User: The target is general stress protein CsbD from Bacteriovorax sp.

Target sequence: MSTEQHHVSWESVKNKIMHKWKKFEDSDIESMKEDLGMLSEKLQSLYSYPKSKADQEMKEFRTTLEEKPKHH

Starting antibody Fv: VH: QVQLEQSGAEVKKPGSSVKVSCKASGPDADVGPLSWVRQAPGQGLEWMGRIFTLRGRTNYAQKFQGRVTFTADKSTATSYMELRSLKSEDTAVYYCARGVNPVLPFLLEVWGLGTTVTVSS VL: DIVMTQSPLSLPVIPGEPASISCRSSQSLLDSYGFTELDWYLQKPGQSPQLLIYLASKRASGVPDRFSGSGSGTDFTLTISRVEAEDVGVYYCLQVLDKTPYTFGGGTKLEIK

Predicted complex (target, then binder):
């Protein structure tokens, strides 16, 4: 049994946030490093989403990033 | 690949302190907080706390509050766990562990090899 | 603190047979985003723990598909469909809900009979 590290890079995550949510500044996005869960809180404040919508957006965003690798 | 390299074994007397280091290497080695986990001989795993290495924010398990200090030096990518007022029951292997996936930053995906600390008179 | 209870404490198995390990939490592990924050680790003799399963049911990279996780709420199961000799060690569940501390189960030692 071996473990390999497979992950999306931080730069990729940052770029996807900037493309999807244009109101975020670089400083907002960098503040979420080590704690991406803060995205829900920032969506509530910057986009005035209700908590339930912000949490759903966060869930969908995380799920998109966790998709399995495609064929080569 | 992210790797965590820990300092060597320590033998300590009761009442003293120990400081264990954990050096991170590899891409995105700072996308999750670093946890410290210990394991006494023949016992299970015990989470001691975590540090958000970029800002220095910490969470300690209540059992260790007041006796443990986590620090991080961003310039060397090295984090430290200091445990004070050592007792014989602090004899354990001490592990550092952290996430390497920014979407699962709290997942303990990468572990150090452990640092054995023996507390004896 | 969330108490994590594993059973059995020791699980002797015959190679090739299935094995199941139970983990129960003192409260729901469903977080506010809809994820179940329950992970499984294997510690082989003399080694550091290694991640097997995260989010209750997802296999970590490199983990054989004979390992599966299931459960929700407070009751969780790790299943090995066909135990191999390399699977010996101690299995731990861990909850990583938003509020600390994180807490491990007491461990289940899997042994070859």

Advisor: The structures and binding changes all come from computational predictions, with nothing measured.

User: Numbering each chain sequentially, with H: for heavy, L: for light and target residues unprefixed, how do H:F52W and L:F35Y affect the bound state?

Advisor: They are predicted to destabilise it. Originally H:F52 lies against E34, and L:F35 against K59 and R62. Both aromatic side chains grow, but the variant has no reliable pose to show whether either causes crowding. The starting Fv remains the working design.

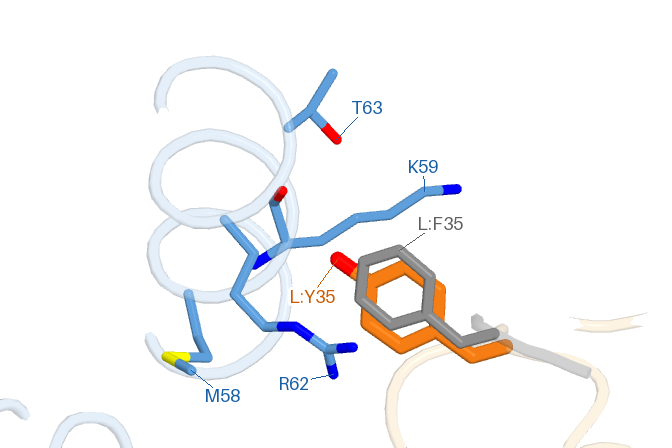
L:F35Y laid onto the earlier pose, with the old side chain gray, the new one orange and target residues M58, K59, R62 and T63 blue. Only one of the repeated predictions is pictured each time, with dashes for its possible hydrogen bonds; the description keeps to bonds found in a majority of the models.

User: How would you describe the impact of L:F35Y with L:T100E on binding?

Advisor: Negative, according to the prediction. L:T100 has no lasting target contact to lose, and the swaps add a negative charge there and a hydroxyl near K59 and R62. The variant cannot be placed confidently, so the cause is unclear.

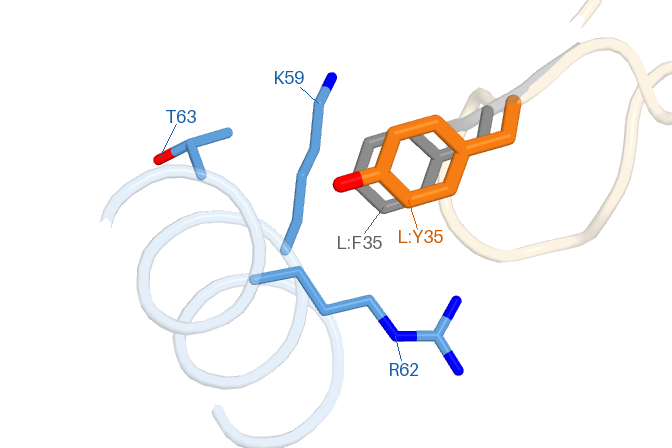
L:F35Y with target residues K59, R62 and T63.

User: Are H:L104E and L:S61W good or bad news for binding?

Advisor: Bad news, as modelled. Beforehand H:L104 rests against E66 and L:S61 against E4. A glutamate might repel E66, and tryptophan needs much more room than serine, but without a dependable pose both explanations are conjecture.

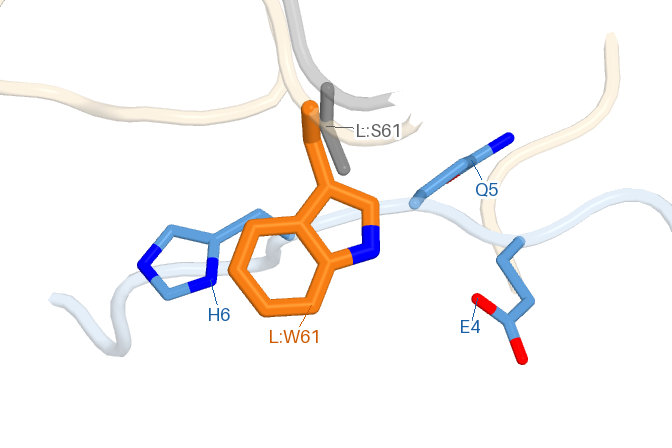
L:S61W with target residues E4, Q5 and H6.

User: What do H:V103T and H:F106L do to affinity?

Advisor: They reduce predicted affinity. In CDR-H3, H:V103 touches R62, L65 and E66 and hydrogen-bonds to R62 through its backbone, while H:F106 meets D35. Making one more polar and the other smaller may weaken that packing, though the new pose is uncertain.

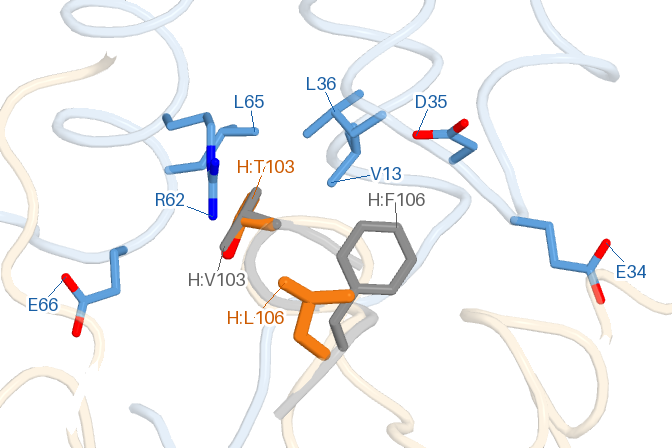
H:V103T and H:F106L with target residues including D35, R62, L65 and E66.

User: Verdict on H:P33F with L:F35N?

Advisor: Strongly detrimental in the prediction. H:P33 only grazes E34, but its rigidity may shape CDR-H1, and L:F35N removes the ring lying against K59 and R62. No trustworthy pose emerges, and the working design is still the starting Fv.

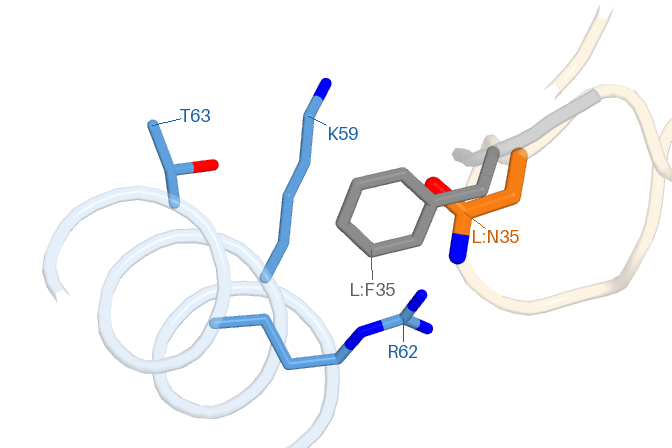
L:F35N laid onto the earlier pose, with target residues K59, R62 and T63.

User: How would you characterise the impact of H:L104Y, L:F35Y and L:P101A on the bound state?

Advisor: The modelled bound state is stabilised, and this becomes the working design. Where leucine only touches E66, H:Y104 hydrogen-bonds to it and also lies against R62. Tyrosine suits such a pair, offering a ring to the arginine and a hydroxyl to the carboxylate. L:Y35 still meets K59 and R62, and L:A101 makes no stable contact.

Elsewhere, L:K58 gains a salt bridge to E66 and H:G32 a backbone hydrogen bond with K33, while the bonds from H:T53 to E34 and L:Y33 to G37 disappear. No single swap can take the credit, and L:F35Y also appears in two weaker variants.

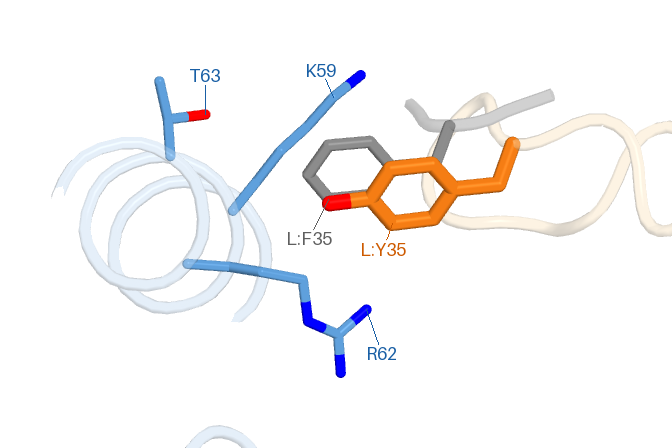
L:F35Y with target residues K59, R62 and T63.

User: What impact do H:G32D and L:Y33M have on binding?

Advisor: A negative one is expected. H:D32 gives up glycine's backbone bond with K33 and puts a negative charge beside E34, where repulsion is plausible. L:M33 still touches D55 and M58 but lacks tyrosine's backbone bond to K59. H:D28 also loses its hydrogen bond to W10.

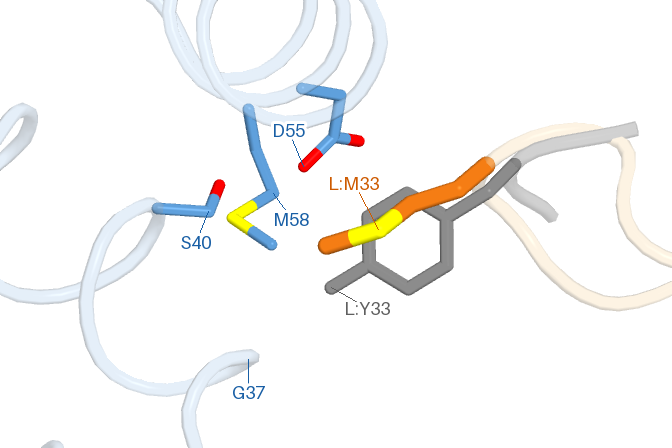
L:Y33M with target residues G37, S40, D55 and M58.

User: What sort of news for binding are H:V100I and H:Y104L?

Advisor: Bad news, the prediction says. H:I100 makes fuller contact with H7 than valine does, but H:L104 only brushes E66, losing the hydrogen bond and the R62 contact. The backbone bond from H:V103 to R62 goes too. This fits a useful role for the tyrosine without isolating it.

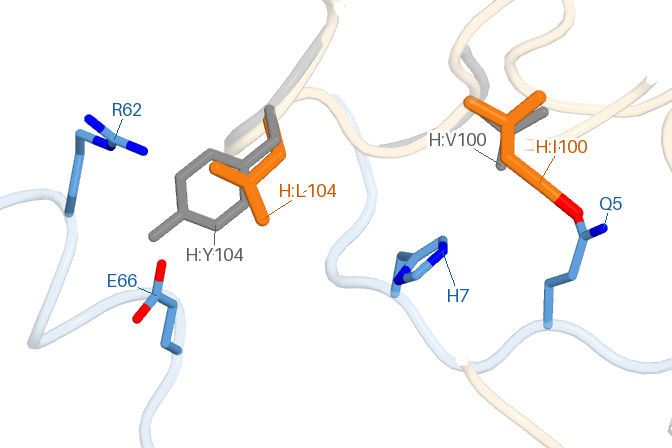
H:Y104L and H:V100I with target residues Q5, H7, R62 and E66.

User: What happens to affinity with H:D30G and H:N101I?

Advisor: Computed affinity falls sharply. In the working design, H:D30 forms a salt bridge with K33 and H:N101 hydrogen-bonds to H7. The swaps remove both polar side chains, which may explain the drop, although there is no reliable pose to inspect.

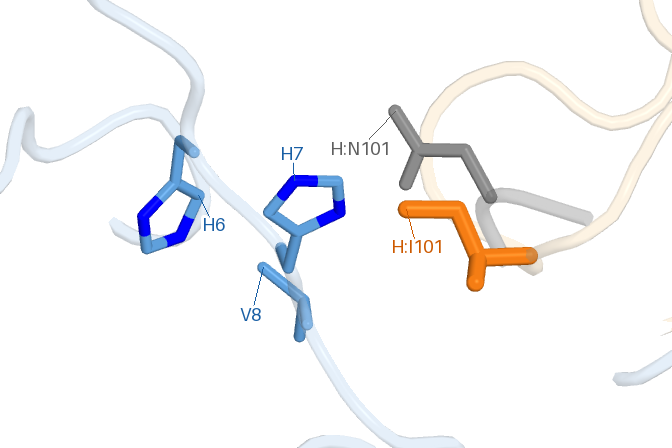
H:N101I with target residues H6, H7 and V8.

User: Verdict on L:V96T and L:L97V?

Advisor: Beneficial, as predicted binding improves, and both join the working design. Neither CDR-L3 position holds a steady target contact before or after, so the contacts do not explain the gain. An indirect effect on loop shape is possible.

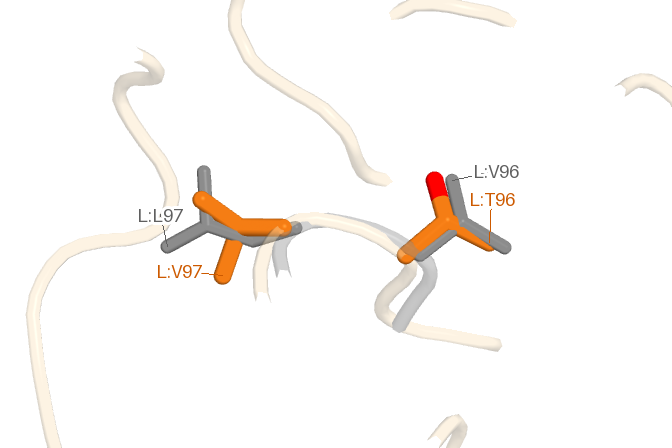
L:V96T and L:L97V, with no target residue close enough to draw.

User: How does the bound state respond to H:R55N and H:N101Y?

Advisor: It is stabilised in the prediction, and both swaps are carried forward. H:N55 only skims E34, like the arginine it replaces. H:Y101 keeps the contact with H7, and its ring may offer the histidine a broader surface. H:P105 gains contact with K33 and L:Y35 with M58, while H:F106 loosens from D35. Either swap could be responsible.

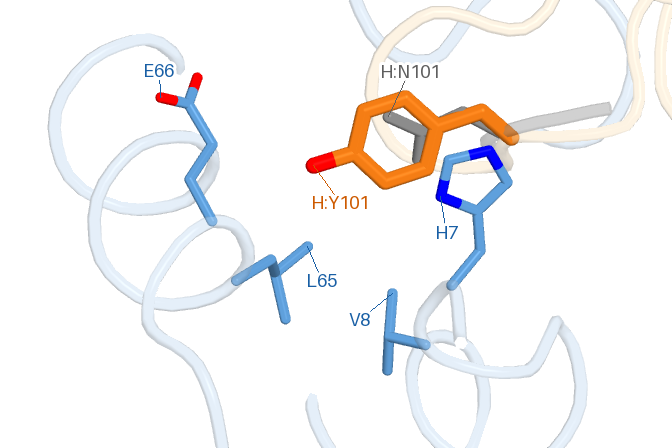
H:N101Y with target residues H7, V8, L65 and E66.

User: How would you describe the impact of H:N55S and H:V100T on binding?

Advisor: Negligible, as computed, so the working design stays. H:S55 turns a glancing contact with E34 into backbone and side-chain hydrogen bonds, while H:T100, like valine, hardly reaches H7. H:F106 regains D35, but H:P105 loses K33, E34 and D35, so gains and losses may cancel.

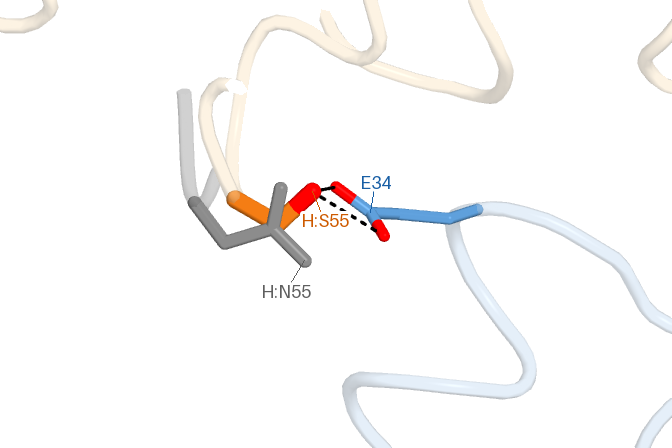
H:N55S with target residue E34.

User: Are H:V100Y and H:F106W good or bad news for binding?

Advisor: Very bad news for predicted binding. The larger rings turn faint contacts into fuller ones, H:Y100 with H7 and H:W106 with R62. However, H:Y104 loses R62, and K33 loses both the H:G32 backbone bond and the H:P105 contact. The added bulk may displace neighbours, outweighing new polar contacts from H:T53 and H:R98 to E34.

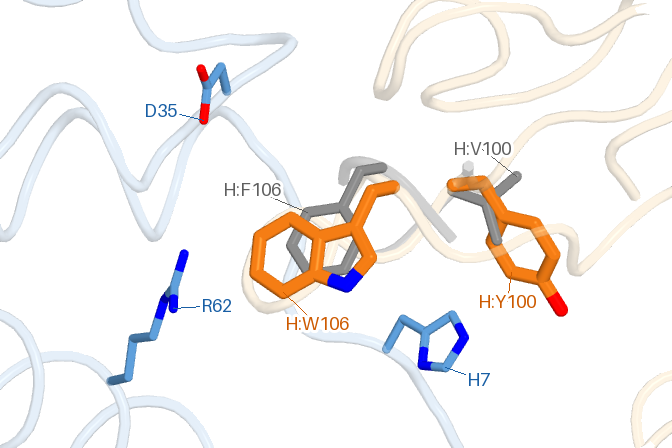
H:V100Y and H:F106W with target residues H7, D35 and R62.

User: What does H:N55S with L:Y102W do to affinity?

Advisor: It raises modelled affinity, giving a new working design. H:S55 again hydrogen-bonds to E34 through backbone and side chain, its small hydroxyl group suiting the acidic partner. H:F106 regains D35, while H:P105 loses K33 and E34 and L:Y35 loses M58. Neither L:Y102 nor L:W102 steadily touches the target. Since the serine gives no net gain alongside H:V100T, the accompanying swap seems to matter: L:W102 may help indirectly, or H:T100 may mask a benefit.

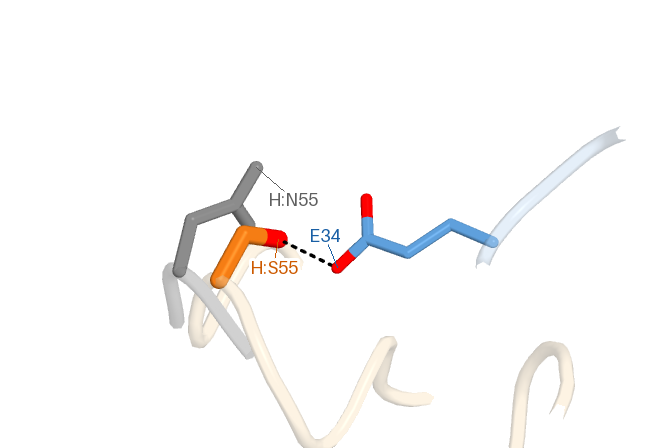
H:N55S with target residue E34.

User: Verdict on H:Y101L and H:P102A?

Advisor: Predicted to be highly detrimental. H:L101 only grazes H6 and H7, where tyrosine sits against H7. H:A102 keeps W10 but loses V13. Proline provides both a nonpolar surface and a constrained backbone, so alanine may also loosen the loop, though the two swaps cannot be separated.

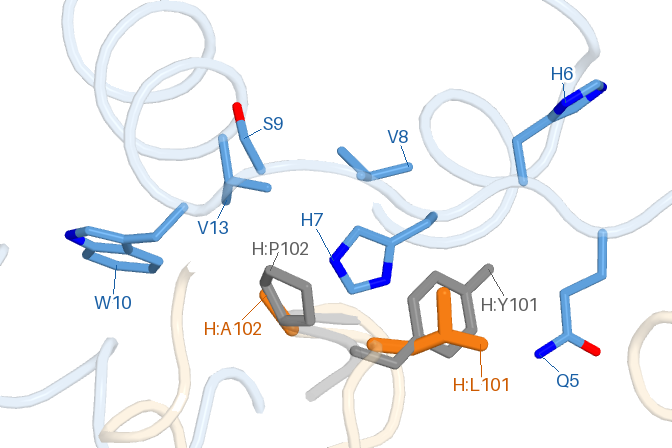
H:P102A and H:Y101L with target residues including H6, H7, W10 and V13.

User: What is the impact of H:Y101N and H:F106L on the bound state?

Advisor: The computed bound state is destabilised. H:N101 still meets H7, but H:L106 only brushes E34 and D35, where phenylalanine rests on D35. Despite some new contacts elsewhere, H:D28 lets go of W10 and H:G32 loses its bond with K33, suggesting that the disturbance reaches CDR-H1.

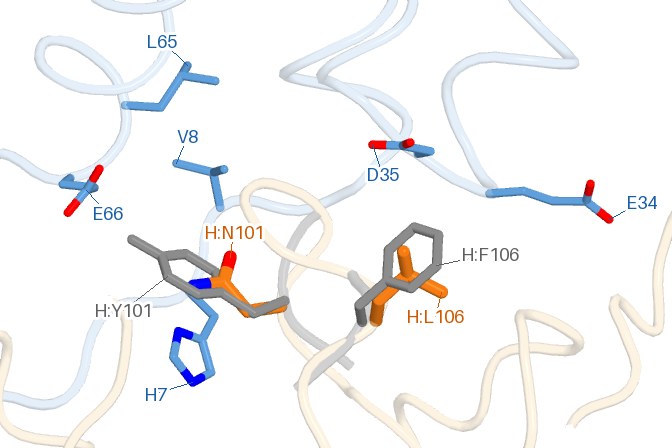
H:Y101N and H:F106L with target residues including H7, V8, E34 and D35.

User: How would you describe the impact of H:P102F and H:V103Y on binding?

Advisor: Strongly negative in the prediction, so the working design stands. H:P102 fits against W10 and V13, and H:V103 against R62 and L65. Large aromatic rings may not fit where these compact residues sit, but the variant's pose is too uncertain to confirm that.

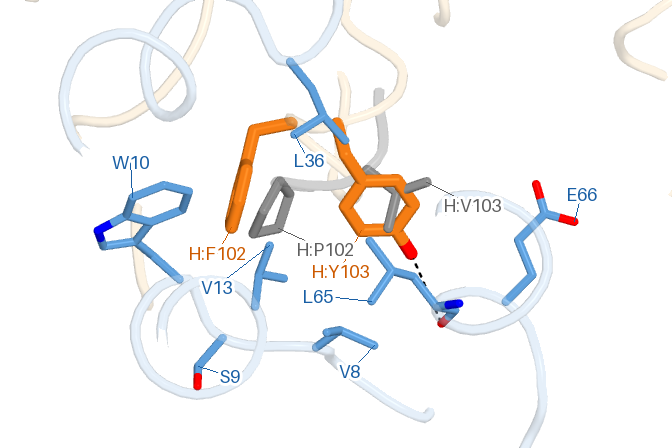
H:V103Y and H:P102F with target residues including W10, V13, L36 and L65.

User: Which design is best overall, and what does this target want from a binder?

Advisor: The best is the working design, carrying H:R55S, H:N101Y, H:L104Y, L:F35Y, L:V96T, L:L97V, L:P101A and L:Y102W. It is predicted to bind far better than the start, with a confidently modelled interface.

Final sequence: VH: QVQLEQSGAEVKKPGSSVKVSCKASGPDADVGPLSWVRQAPGQGLEWMGRIFTLSGRTNYAQKFQGRVTFTADKSTATSYMELRSLKSEDTAVYYCARGVYPVYPFLLEVWGLGTTVTVSS VL: DIVMTQSPLSLPVIPGEPASISCRSSQSLLDSYGYTELDWYLQKPGQSPQLLIYLASKRASGVPDRFSGSGSGTDFTLTISRVEAEDVGVYYCLQTVDKTAWTFGGGTKLEIK

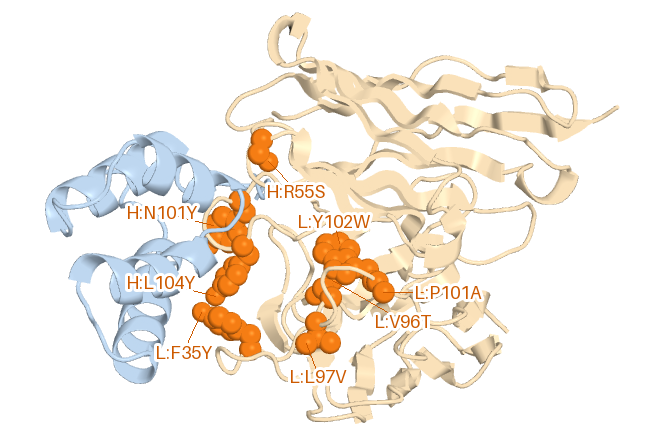
The whole final complex, with the target pale blue, the binder pale orange and side chains that differ from the start as orange spheres.

The predictions favour a CDR-H3 with compact, nonpolar residues flanked by aromatic ones. H:P102 meets W10 and V13, and H:V103 meets R62 and L65. Around them, H:Y101 lies against H7, H:F106 against D35, and H:Y104 against R62 while hydrogen-bonding to E66. The light chain adds rings too, with L:Y33 on D55 and M58 and L:Y35 on K59 and R62.

They also favour complementary polar partners: acidic H:D30 for K33, basic H:R57 and small, polar H:S55 for E34, and basic L:K58 for E66. H:D28 and H:G32 hydrogen-bond to the target backbone at W10 and K33. CDR-L3 swaps accompany several predicted gains without steady target contact, so that loop is worth exploring.

The predictions argue against acids beside E34 or E66, extra bulk at H:V100, replacing H:P102, H:V103 or H:F106, and removing the H:D30 charge or the CDR-L1 rings. Every variant combines swaps, so each preference for a single position remains an inference.